The target was a DUF7674 domain-containing protein from Leucobacter viscericola, possibly represented here by a single domain.

Target sequence: MRLPDDNDFIAPEDDAFIPPEDNEFCIALVKAVPALAPLMKKHLEMEEGELLSYMFLSEVARWAEENALTNTEDVRLVIDALNEGLETGEGDVPNLIAVGFGESPGLKGAVIPLLTGELREWYDYDSGITSTPPRLRSQ

Starting nanobody (VHH), numbered sequentially along the chain: EVQLVESGGGLVQAGGSLRLFCAASGFDISSYITAWLRQAPGKRREWVALIGKRGITSYADSVKDRFTISRDNAKNTVSLQMNSLKPEDTAIYFCARLTEEGTLLWGQGTQVTVSS

Computed backbone of the complex, before any changes:
């Protein structure tokens, strides 16, 4: 663990093969919630500088579960940003959030009461509580 | 053992079609997000298509409307139907599963070559 550097932001390489809007959303999320910077750094180290956005949002979901009780305010900021992406995101971004975050096995306990809005509706759909997705955003 | 095995690659002329298969063993493919990625010579890996646990699909812009990802839960497979193939689709195609640790589990890949 690299104290005191853990919150340094490291940007992905330009040649990321994931849709540009997905990469841009993930980068903006980390900038908006600096507590995610160590997660992005670790992701990029494991993936040789590439941002795999669907995988990264699944990792964010696990992070949110682990931080729901101890860093609740940061988790709420993440939830708010994800809901904004579902509402106003361009191209693939709503699918990225619904599938990458919403279907993550990391959403299993303490984070669930913090899920609000459309993100909560996607969680309910993915978990089988409801049978119709709240809204599909085709590409 | 947990494993993904791709098949169905080959040589095809531009404008043609090909169907790739990804067979999962050691786990239930419907319990994971599954993706197709590809890597052309001299290029980085490129995301192609993905299918979520509940069947929501997403596609790279370059393949949208030409490729279709689908899953057959009874056969424990994911497939990629590729239509209207172009030379720039030439690549090794990989099936991948998102793991709980945030890394991909990869197959060995299958070569697709599209001749003009």
């Amino acid at each position: 663990m690299r104290l005191p550097d853990d919150n340094d932001f490291i940007a992905p390489e330009d040649d990321a093969f994931i849709p540009p809007e997905d990469n841009e959303f993930c980068i903006a999320l980390v900038k908006a919630v600096p507590a995610l910077a160590p997660l992005m750094k670790k992701h990029l180290e494991m993936e040789e500088g590439e941002l795999l956005s669907y995988m990264f949002l699944s990792e964010v979901a696990r992070w949110a579960e682990e931080n729901a009780l101890t860093n609740t305010e940061d988790v709420r900021l993440v939830i708010d940003a994800l809901n904004e992406g579902l509402e106003t995101g361009e191209g693939d971004v709503p699918n990225l959030i619904a599938v990458g975050f919403g279907e993550s096995p990391g959403l299993k306990g303490a984070v669930i009461p913090l899920l609000t809005g459309e993100l909560r509706e996607w969680y309910d759909y993915d978990s089988g509580i409801t049978s119709t997705p709240p809204r599909l955003r085709s590409q | 053992e947990v494993q993904l095995v791709e098949s169905g690659g080959g040589l095809v002329q531009a404008g043609g079609s090909l169907r790739l298969f990804c067979a999962a063993s050691g786990f239930d493919i419907s319990s994971y997000i599954t993706a197709w990625l590809r890597q052309a010579p001299g290029k980085r890996r490129e995301w192609v298509a993905l299918i979520g646990k509940r069947g929501i699909t997403s596609y790279a812009d370059s393949v949208k409307d030409r490729f279709t990802i689908s899953r057959d839960n009874a056969k424990n497979t994911v497939s990629l139907q590729m239509n209207s193939l172009k030379p720039e689709d030439t690549a090794i195609y990989f099936c991948a599963r998102l793991t709980e640790e945030g890394t991909l589990l990869w197959g060995q890949g299958t070569q697709v070559t599209v001749s003009s």

All structures and outcomes described here were computed with a structural model and remain plausible predictions, unverified by measurement.

The first round combined I33M in CDR1 with L104Y in CDR3, a pair predicted to be neutral for binding relative to the starting design. The binder's Ile33 had rested against Val99 of the target, and its Leu104 against Met55, both in target helices. The variant could not be placed with confidence, so it was unclear how the longer methionine and the bulkier tyrosine were accommodated. Neither swap was kept.

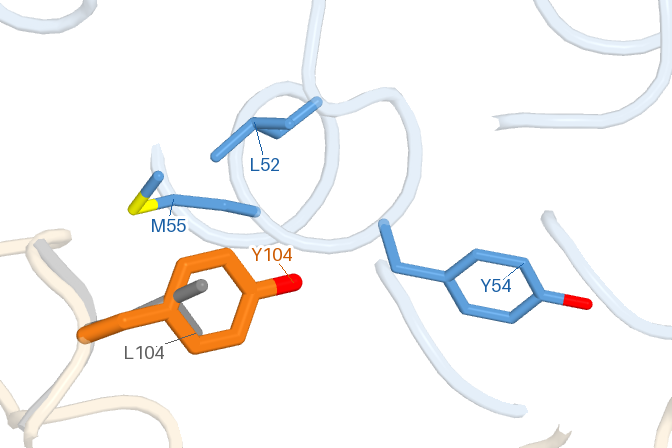
The L104Y swap near target Leu52, Tyr54 and Met55, with the old side chain in gray, the new one in orange and target residues in blue. Here and below, any dashes link polar atoms that lie close in one sampled model; the text follows the consensus of the predictions, so the two can differ.

The variant carrying I33F and I56G looked, in the model, like a worse binder than the starting design. The binder's Ile33 and its CDR2 residue Ile56 had both lain against target Val99, with Ile56 also reaching Trp122. No reliable pose emerged. Glycine offers no side chain to cover such a hydrophobic patch, and phenylalanine may have fitted it poorly, but the two effects could not be separated.

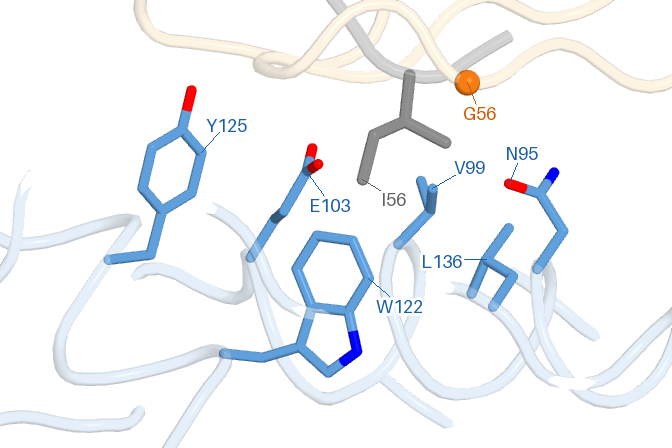
The I56G swap with target Asn95, Val99, Glu103 and Trp122.

Introducing S58H in CDR2 was predicted to lower binding to the target. The hydroxyl-bearing Ser58 of the binder had formed hydrogen bonds with target Tyr54 and Asp92. Histidine can also form hydrogen bonds, though with a different reach and geometry. Its placement in this design was uncertain, leaving the result unexplained, and serine stayed.

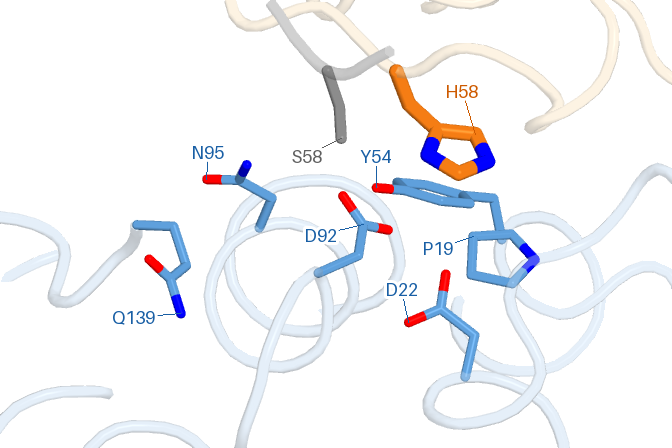
The S58H swap with target Pro19, Tyr54, Asp92 and Asn95.

The next round paired Y59G in CDR2 with E100Q in CDR3, which on this prediction would have made binding weaker. The binder's Tyr59 had no consistent contact with the target, while its Glu100 lay against Pro105 in a target loop. The model gave no dependable arrangement for the variant. Removing the aromatic ring might have loosened the nanobody's own structure, or the lost charge might have mattered, and both swaps were dropped.

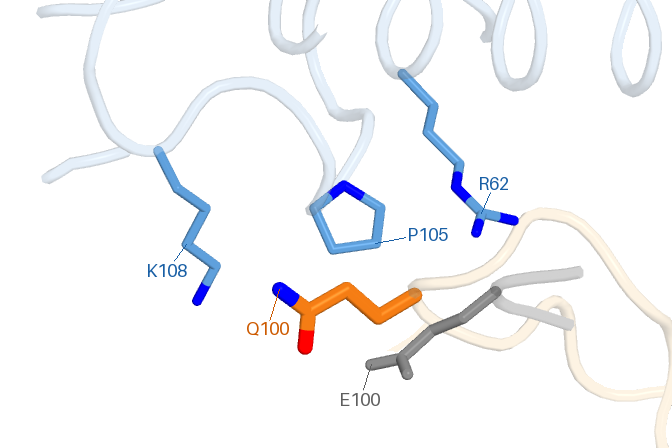
The E100Q swap with target Arg62, Pro105 and Lys108.

Under K53S, in CDR2, predicted binding was worse. The binder's Lys53 had lain along target Glu103, hydrogen bonding to it through its own backbone and also bonding to the glutamate's backbone. Serine is probably too short to reproduce all of this and lacks the positive charge that suits an acidic neighbour, although the variant's pose was too uncertain to confirm either idea. The starting design remained the best design so far.

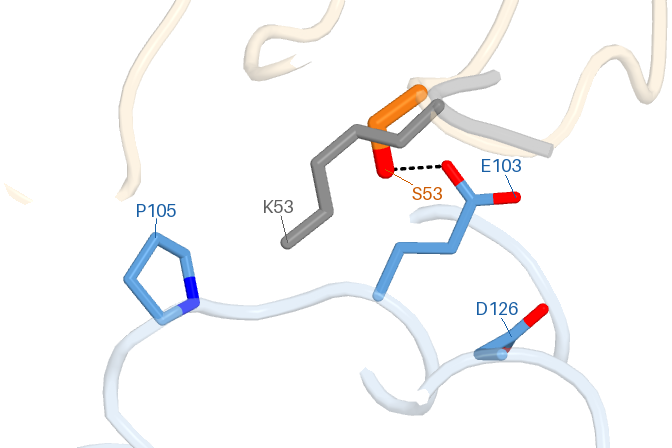
The K53S swap with target Glu103, Pro105 and Asp126.

T99E, in CDR3, was judged by the model likely to benefit binding. The binder's Thr99 had made no lasting contact, and the new glutamate only grazed target Pro105, but the nanobody shifted on the target. In the new pose, the binder's Glu100 formed a salt bridge with target Lys108. Binder framework residues Ala60 and Ser62 also came against target Phe17, while the binder's Trp47 lost its contact with that ring. The benefit therefore seemed indirect, and this variant became the best design so far.

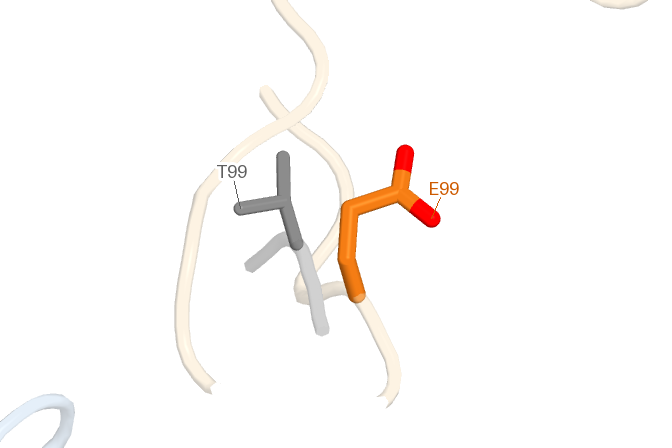
The T99E swap, with no target residue close enough to be drawn.

The T103S variant looked like neither a better nor a worse binder in the prediction. Threonine and serine at this CDR3 position both just brushed target Met55. The methyl group that distinguishes them apparently contributed little at the edge of the interface, and threonine was retained.

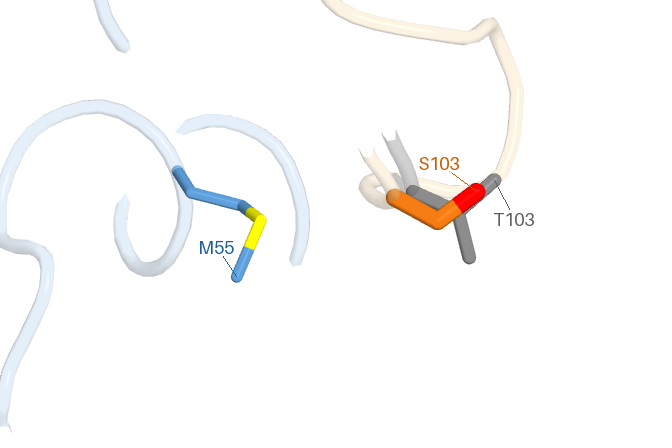
The T103S swap beside target Met55.

Introducing I33M together with T103V was expected to lower binding. In the best design so far, the binder's Ile33 contacted target Val99 and Glu103, whereas its Thr103 made only a glancing contact with Met55. The variant had no trustworthy pose. Methionine at position 33 had already appeared in a neutral pair, albeit in a different background, so the loss could not be assigned to it or to the valine. Neither was carried forward.

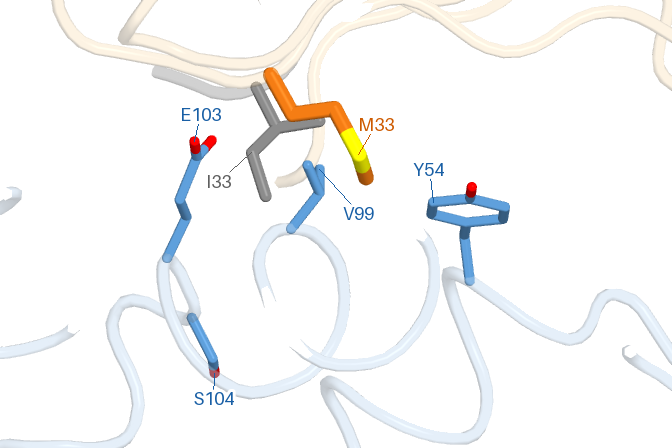
The I33M swap with target Tyr54, Val99, Glu103 and Ser104.

On the next prediction, I56W would have made binding much weaker. The binder's Ile56 had been nestled among target Asn95, Val99 and Trp122, and with tryptophan the model could not settle on a placement. A large, rigid indole was probably more than this site could hold. Together with the earlier glycine-containing pair, the result suggested a preference for a medium-sized aliphatic side chain, and isoleucine was kept.

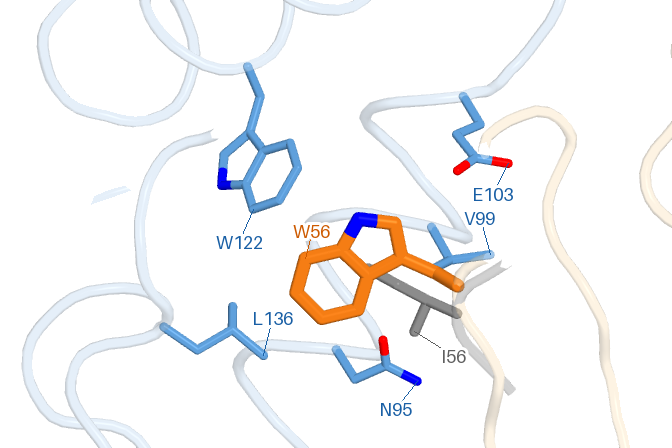
The I56W swap with target Asn95, Val99, Glu103 and Trp122.

Under L98F, in CDR3, modelled binding to the target was better. The binder's Leu98 had by this stage contacted only target Ser58, whereas phenylalanine spread across Tyr54, Met55 and Ser58 on the same helix. A broad ring plausibly covered these aromatic and sulfur-containing side chains more completely. The gain came despite the loss of the hydrogen bond from the binder's Lys53 to the backbone of target Glu103. L98F joined T99E in the best design so far.

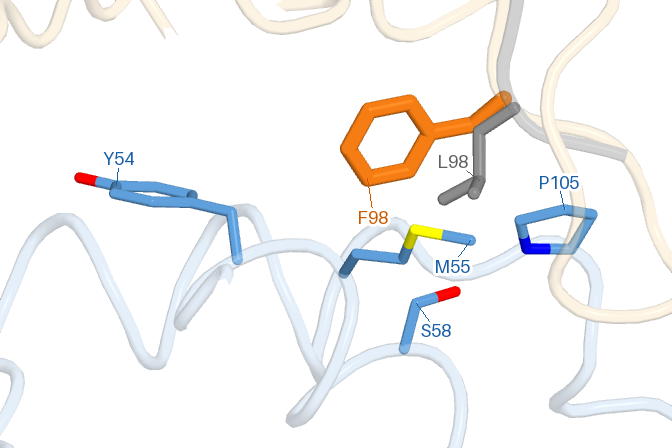
The L98F swap with target Tyr54, Met55, Ser58 and Pro105.

S58H was then tried in this new background and was predicted to be strongly beneficial for binding. The binder's serine had touched target Tyr54 and hydrogen bonded to it and to Asp92. Histidine kept a hydrogen bond to Asp92, formed another to the backbone of target Phe17, and lay against Phe17, Pro19, Tyr54 and Asp92. Its ring, with a nitrogen on either side, thus linked a target loop to the neighbouring helices. Elsewhere, the binder's Arg44 gained salt bridges with target Glu48 and Glu50, and its Leu50 met Phe17.

The same swap had been unfavourable in the starting design, so its value evidently depended on T99E, L98F or both, perhaps through the shifted pose. It was carried forward.

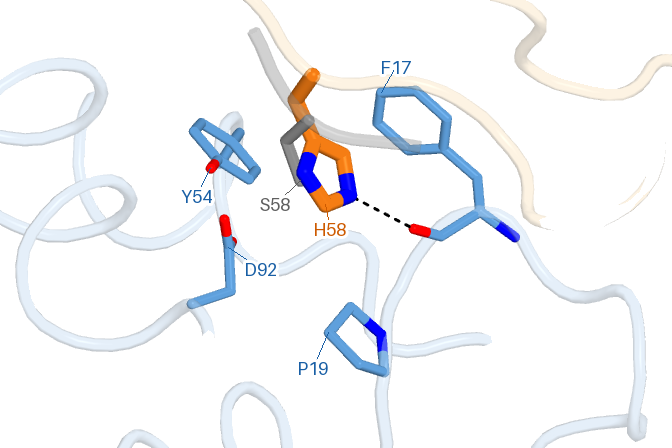
The S58H swap with target Phe17, Pro19, Tyr54 and Asp92.

The variant combining Y59V and E100Q looked like a worse binder than the best design so far, according to the model. At binder position 59, tyrosine and valine alike only skimmed target Phe17. At position 100, glutamine remained against target Pro105 but lost glutamate's contact and salt bridge with Lys108, while the binder's Arg54 gained a contact with target Asp126. The missing charge pair was the most visible explanation, although an effect of the valine could not be excluded. Both swaps were set aside.

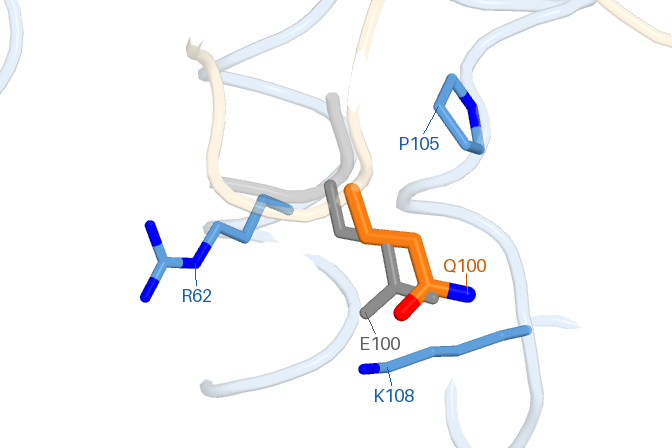
The E100Q swap with target Arg62, Pro105 and Lys108.

Introducing L50E in CDR2 and G102R in CDR3 was predicted to lower binding sharply. The binder's Leu50 had sat against the rings of target Phe17 and Tyr54, and its Gly102 had lightly touched Met55 and Glu59. No credible pose was obtained. Burying a carboxylate against aromatic rings is usually costly, and replacing glycine with arginine could have crowded the interface or altered the loop. Either might have been responsible, and neither was kept.

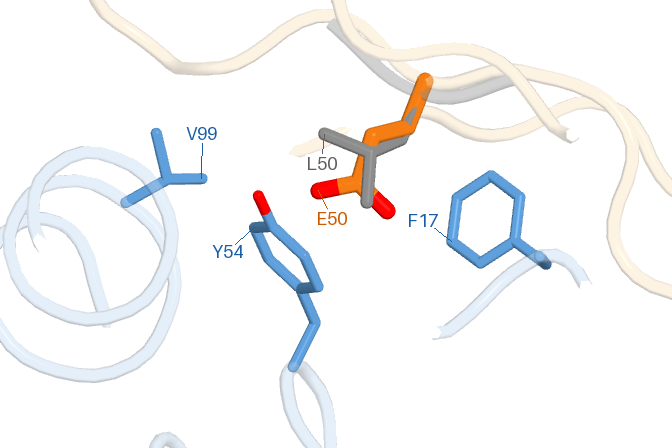
The L50E swap, laid onto the earlier design's pose, with target Phe17, Tyr54 and Val99.

T34I in CDR1 and E101D in CDR3 would, on this prediction, have made binding stronger. Binder position 34 had no regular target contact as either threonine or isoleucine. The binder's Glu101 had made marginal contact with target Arg62, and the shorter aspartate was similarly peripheral, brushing Glu59 and Arg62. The binder's Arg54 also came to rest against target Asp126. These small changes did not clearly explain the gain, and the swaps were adopted together without separate credit.

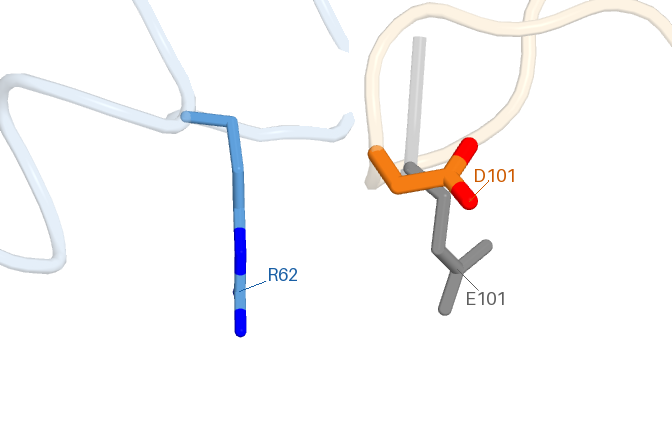
The E101D swap beside target Arg62.

Under the reversion H58S, predicted binding was far worse. Serine formed hydrogen bonds with target Tyr54 and Asp92, but gave up histidine's contacts with Phe17 and Pro19, including the backbone hydrogen bond. The pose shifted, separating the binder's Trp47 from target Leu52 and its Leu50 from Phe17. New contacts, from binder Arg44 to target Glu13 and from binder Glu46 to Phe17, apparently did not compensate. Histidine was retained, and the result supported its role as an anchor in this background.

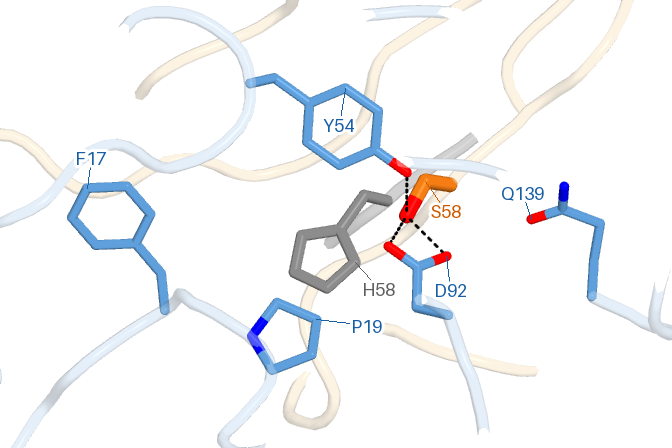
The H58S swap with target Phe17, Pro19, Tyr54 and Asp92.

E100W was likely, by the model's estimate, to be detrimental to binding. Tryptophan preserved the binder's contacts with target Pro105 and Lys108 and extended to Arg62, but could not form glutamate's salt bridge with Lys108. As the glutamine-containing pair had hinted, negative charge seemed more valuable here than added surface, and glutamate stayed.

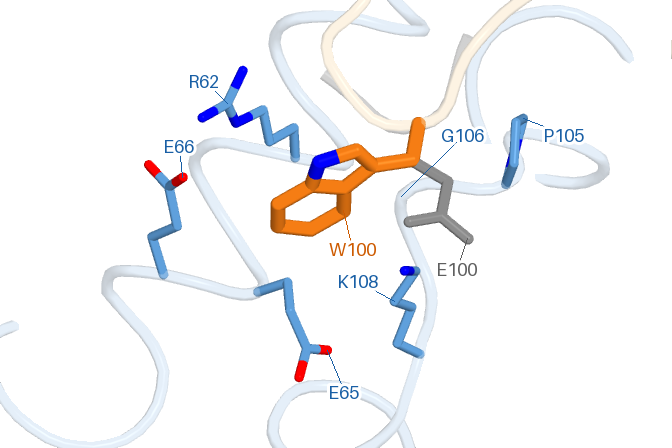
The E100W swap with target Arg62, Pro105 and Lys108.

The best design overall carried T34I, S58H, L98F, T99E and E101D. It was predicted to bind far better than the starting nanobody, with a confidently modelled interface.

Final sequence: EVQLVESGGGLVQAGGSLRLFCAASGFDISSYIIAWLRQAPGKRREWVALIGKRGITHYADSVKDRFTISRDNAKNTVSLQMNSLKPEDTAIYFCARFEEDGTLLWGQGTQVTVSS

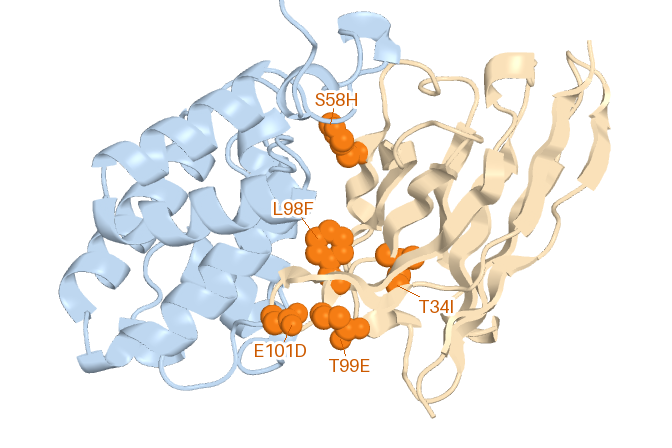
The final complex, with the target in pale blue, the binder in pale orange and the side chains that differ from the start as orange spheres.

Taken together, the predictions favoured a binder that covered the target's Phe17, Tyr54 and Met55 with aromatic and aliphatic side chains, supplied here by Trp47, Leu50, Phe98 and Leu104. They favoured histidine at binder position 58, joining the target's Phe17 backbone to Asp92, but only once Phe98 and Glu99 were present. Around target Asn95, Val99 and Glu103, the isoleucines at binder positions 33 and 56 were not improved upon.

Complementary charges surrounded this core. The preferred design set Glu100 against target Lys108, Arg44 against target Glu48 and Glu50, and Arg54 against target Glu103 and Asp126, with the binder's Lys53 alongside Glu103. The predictions argued against tryptophan at binder position 56, a short side chain at 53, a return to serine at 58 and loss of the acid at 100. Less certainly, because these swaps were tested only in pairs, they also discouraged glycine at 56 and an acidic residue at 50.